A protein surface that mixes charged and oily side chains sets a binder two tasks at once: it must cover the nonpolar patches, and it must compensate any polar group that it cuts off from water. The largely helical site considered here is such a surface. It belongs to a MAE-28990/MAE-18760-like HEPN domain-containing protein from Enterobacterales, and the binder is a nanobody of 119 residues. Nothing here is measured; all structures and outcomes are computed predictions.

Target sequence: MDRAQQLIVFQSQTKNVKELDRAWRIAKISLNLALKNDRDTEARIHTKTLSLIYSAWTEALFSKLIHTPYGFELSEIEDIKKIKGMEAKWRRCLKLAKAKVLSAPTFNSVQLSSAEIYIKKLIIDYVKTPSTLRNRIAHGQWVVAFQGDSVTDISSDLTLAIEELNVVALDNLKMGFKGLADIIEAMIESPNNAFVKDYTKVESDLKSNLSRRSGYTLVGHIQSLKEKYAYRLLKPTRLANCICAIQDDG

Starting nanobody: QVQLVESGGGLVQAGGSLRLSCAASGSIEGILLMGWYRQAPGKQRELVAAISRFGNPRYADSVKGRFTISRDNAKNTVYLQMNSLKPGDTAVYYCNLLRPEDDNFILYWGQGTQVTVSS

Residues are numbered sequentially along each chain, without an antibody numbering scheme. Each variant makes one change to the working design, the best so far, and is compared with it.

We begin with R58→W in the nanobody's CDR2 loop. The arginine lies against target L160 and forms a salt bridge with target E163. The predicted verdict is a large loss. The model cannot place this variant reliably, so its contacts are unknown. Tryptophan cannot form the salt bridge, and its rigid rings may fit poorly where a flexible chain lay.

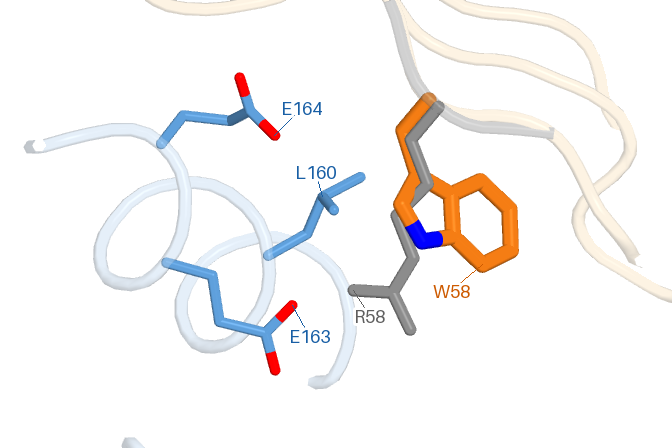
R58→W laid onto the earlier design's pose near L160, E163 and E164, with the old side chain gray, the new one orange and target residues blue. Here and below, any dashes link polar atoms that lie close in one sampled model; the text goes by what most predictions agree on, which may be fewer bonds.

R58→K replaces the same arginine, partner of L160 and E163, with the other strongly basic residue. Binding after this change is predicted to be stronger, and K58 enters the working design. Lysine keeps both interactions, while binder N96 gains a hydrogen bond to target D157 and binder P100 meets target T132. The slimmer cation may let the neighboring surfaces settle together.

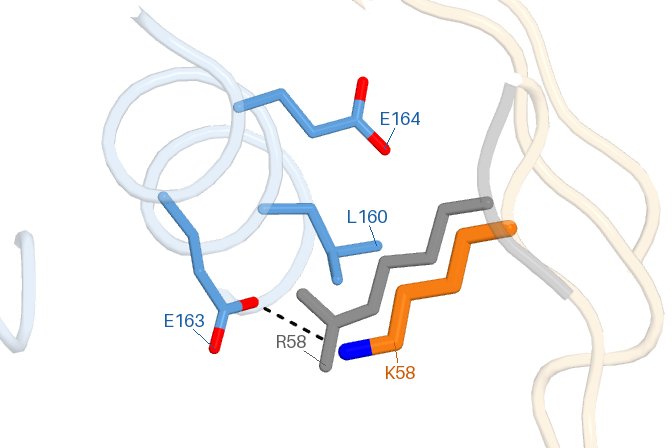
R58→K beside target L160, E163 and E164.

Also in CDR2, S52→P removes a serine that hydrogen-bonds to target E164. Owing to this change, the modelled complex strengthens, and P52 is carried forward. Proline rests against E164, and binder A50 reaches target L160. Binder F54 trades its contact with target L165 for T129 and P130. The ring probably steadies the loop and supplies nonpolar surface worth more than the hydrogen bond.

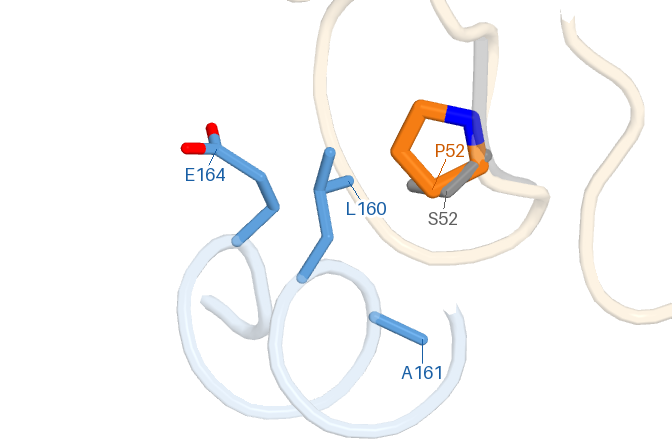
S52→P beside target L160, A161 and E164.

In CDR1, E29→S shortens a glutamate that leans on target I124. This variant is expected to bind far less tightly than the working design and is set aside. Serine only grazes target K121, I124 and D125, and contacts elsewhere lapse, between binder Y37 and target D157 and between binder P100 and target T132. Glutamate's reach, and perhaps its charge near the target's lysines, seems to secure this edge.

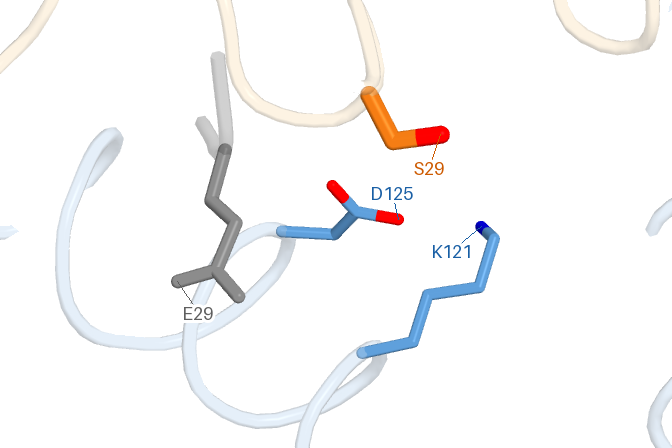
E29→S near target K121 and D125, with the old binder laid onto the new pose.

G55→L adds a branched, oily side chain to CDR2, where glycine just brushes target E164, N166 and A169. The computed verdict is a large loss, and G55 stays. No dependable arrangement of the complex emerges. Leucine may crowd the target, or the loop may need backbone angles that glycine adopts most easily.

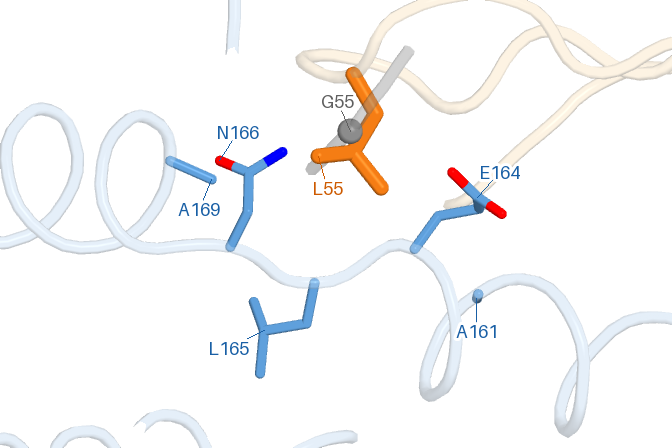
G55→L laid onto the earlier design's pose near target A161, E164, L165, N166 and A169.

In CDR3, F105→P exchanges an aromatic ring that spreads over target T129, T132, L133 and L158. Predicted binding is stronger, and P105 joins K58 and P52 in the working design. Proline retains T132 and makes a backbone hydrogen bond with target Q147. Binder E29 now forms a salt bridge with target K128, although it also approaches the like-charged E87. Some contacts disappear, including the backbone hydrogen bond from binder G30 to target T129. A stiffer loop and a reseated CDR1 plausibly outweigh the surface given up.

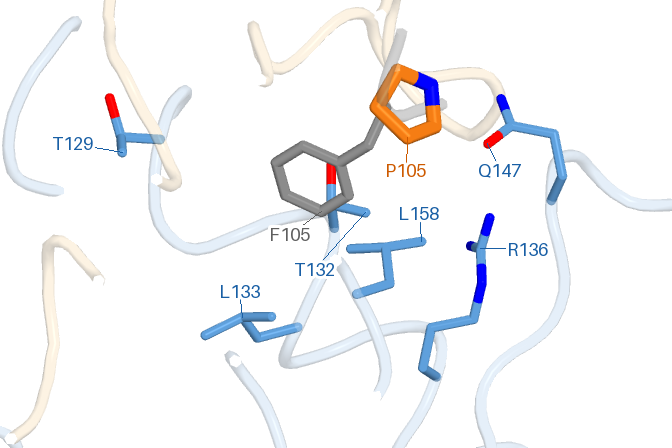
F105→P among target T129, T132, L133, R136, Q147 and L158.

I31→V trims a CDR1 isoleucine that has only glancing contact with target T129. With this change the modelled complex weakens, so I31 is retained. Valine is just as peripheral, but binder E29 switches its salt bridge from target K128 to K121. Binder G30 regains its bond to T129, and binder R53 pairs with target D125. Isoleucine may help shape the loop, though these mixed shifts do not clearly explain the loss.

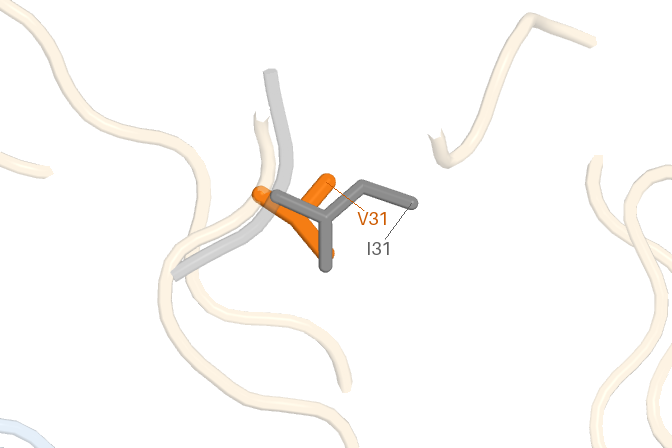
I31→V, with no target residue close enough to be drawn.

N104→D puts a negative charge on a CDR3 residue that sits against target G148. Taken alone, this variant is predicted to bind less tightly than the working design, which keeps N104. Aspartate holds the contact and adds a hydrogen bond to the G148 backbone. The cost may come from partly burying a charge, or from placing it near target D149 and next to binder D102 and D103.

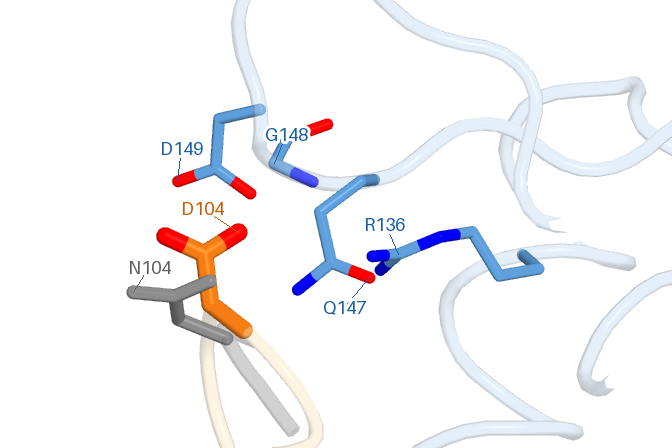
N104→D near target R136, Q147, G148 and D149.

G55→Q offers a long, polar side chain where glycine skims target E164, N166 and A169. The predicted verdict is a large loss, and the change is dropped. Glutamine hydrogen-bonds to the backbone of target A161 and lies along E164 and L165. However, binder P52 loses E164, F54 loses target L133, and N104 loses target G148. The newcomer appears to make its contacts by displacing established ones.

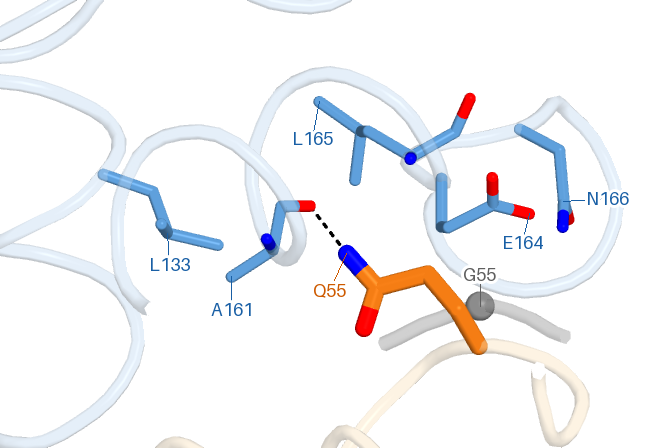
G55→Q among target L133, A161, E164, L165 and N166.

G55→P replaces that lightly touching glycine with the most constrained residue. Binding is computed to be much weaker, and glycine remains. Proline ends up faintly touching target S214 and T217, away from glycine's neighbors. Binder L33 leaves target D157 for A161, P52 loses target L160, and F54 loses target T129. A forced backbone shape probably shifts how the nanobody sits.

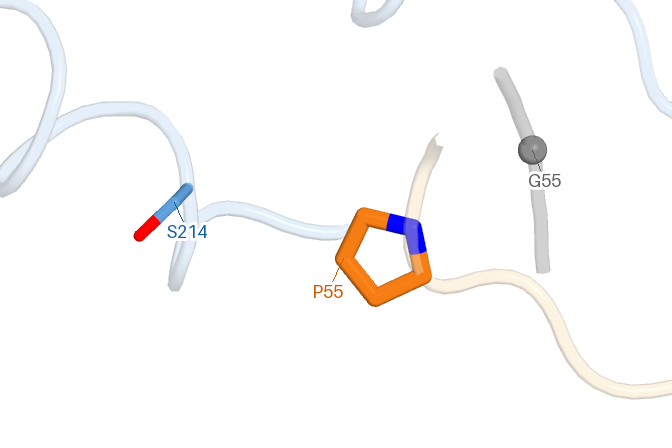
G55→P near target S214, with the old binder laid onto the new pose.

Next door in CDR2, F54→H alters the ring that covers target T129, P130, L133 and L173. Owing to this change, the predicted complex weakens greatly, and F54 is kept. The model finds no trustworthy placement for the variant. Histidine is aromatic but smaller and more polar, and this mostly oily patch probably offers little return for stripping water from its nitrogens.

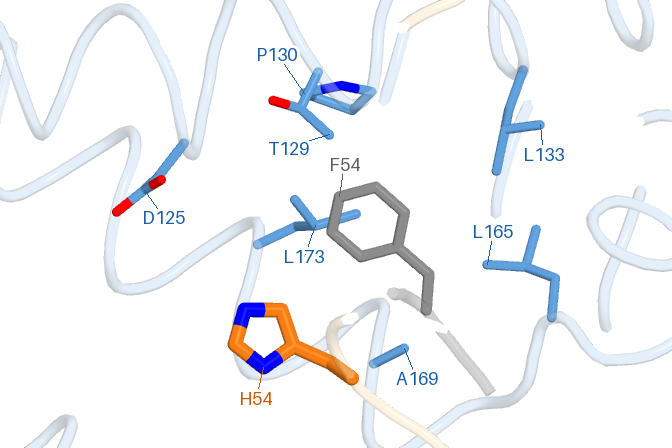
F54→H laid onto the earlier design's pose near target T129, P130, L133, L165 and L173.

G55→T brings a short, hydroxyl-bearing side chain to the glycine's place at the fringe of target E164, N166 and A169. This variant is expected to bind less tightly than the working design and is not adopted. Threonine nestles against E164 and hydrogen-bonds to its backbone and to N166, while binder P52 loses target L160 and N104 loses target G148. These polar bonds may soften the penalty relative to leucine, glutamine and proline, but all four results suggest a need for glycine's small size or backbone freedom.

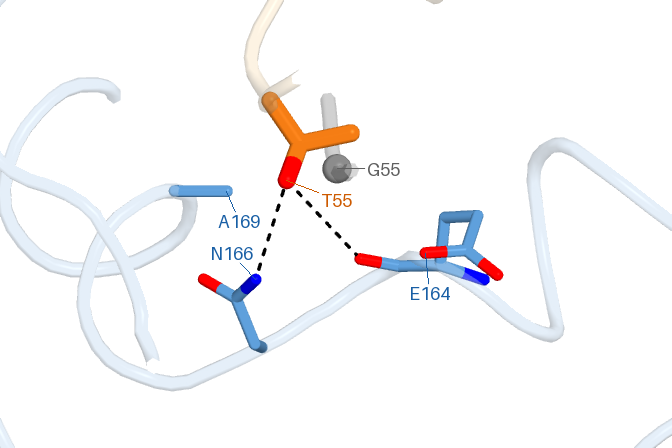
G55→T beside target E164, N166 and A169.

P52→A removes the CDR2 ring that now rests on target L160 and E164. The modelled verdict is a loss, so P52 stands. Alanine scarcely reaches target A161 and E164, and binder A50 slips off L160. Fresh contacts from binder L33, L47 and L107 apparently do not compensate. Since serine also does less well here, proline's rigidity and bulk are the likely advantages.

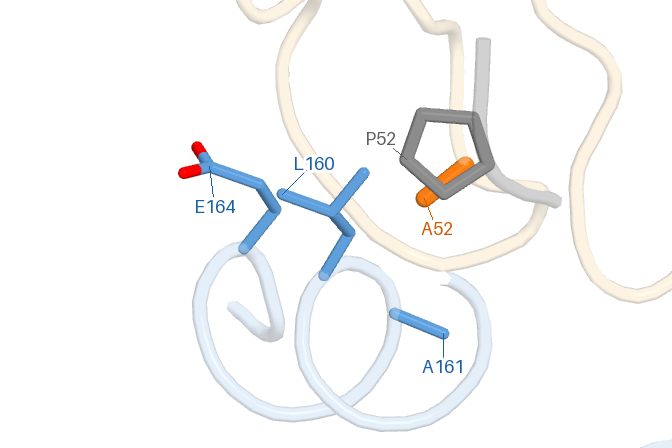
P52→A beside target L160, A161 and E164.

F54→I substitutes a branched hydrocarbon for the CDR2 ring lying over target T129, P130, L133 and L173. Binding after this change is predicted to be weaker, and phenylalanine stays. Isoleucine keeps those partners and adds target L165, but binder P52 loses target E164 and N104 loses target G148. Its penalty is milder than histidine's, which suggests that nonpolar character matters most and that a broad, flat ring fits best.

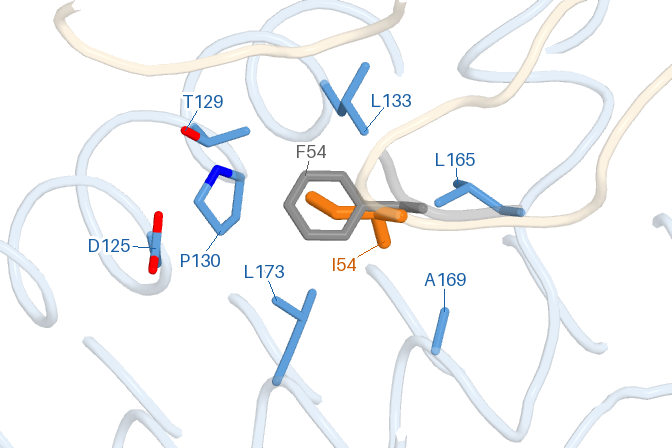
F54→I among target T129, P130, L133, L165 and L173.

The best design overall carries R58→K, S52→P and F105→P. It is predicted to bind far better than the starting nanobody, and its interface is modelled with confidence.

Final nanobody: QVQLVESGGGLVQAGGSLRLSCAASGSIEGILLMGWYRQAPGKQRELVAAIPRFGNPKYADSVKGRFTISRDNAKNTVYLQMNSLKPGDTAVYYCNLLRPEDDNPILYWGQGTQVTVSS

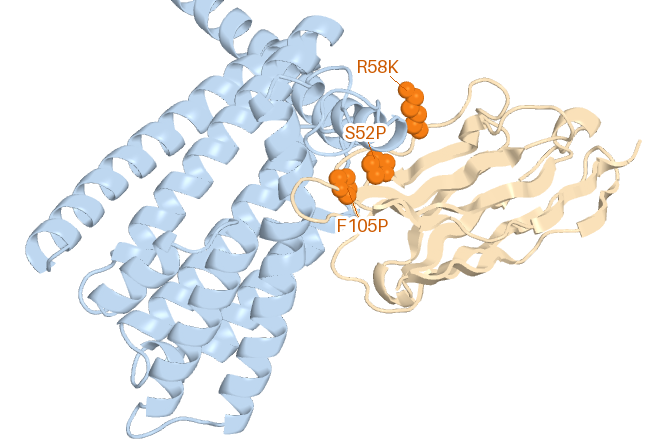
The whole final complex, with the target pale blue, the binder pale orange and the side chains that differ from the start as orange spheres.

For this target, the predictions favor a large nonpolar ring at binder position 54, over target T129, P130, L133 and L173. They favor proline at 52 against L160 and E164, with lysine at 58 crossing L160 to pair with E163. At the CDR1 edge they favor glutamate at 29, which reaches target I124, K128 and R91, and isoleucine at 31. In CDR3 they favor neutral asparagine at 104 beside target G148 and proline at 105 beside T132 and Q147. Binder L32, L33, L98 and P100 add nonpolar contact, and Y37 and N96 hydrogen-bond to target D157, although these positions are untested.

The predictions argue against replacing glycine at 55, putting a polar ring at 54 or a bulky neutral one at 58, shortening 29, and adding a negative charge at 104. A new hydrogen bond is not enough on its own: the favored side chains appear to be those that let the neighboring loops sit well on the target too.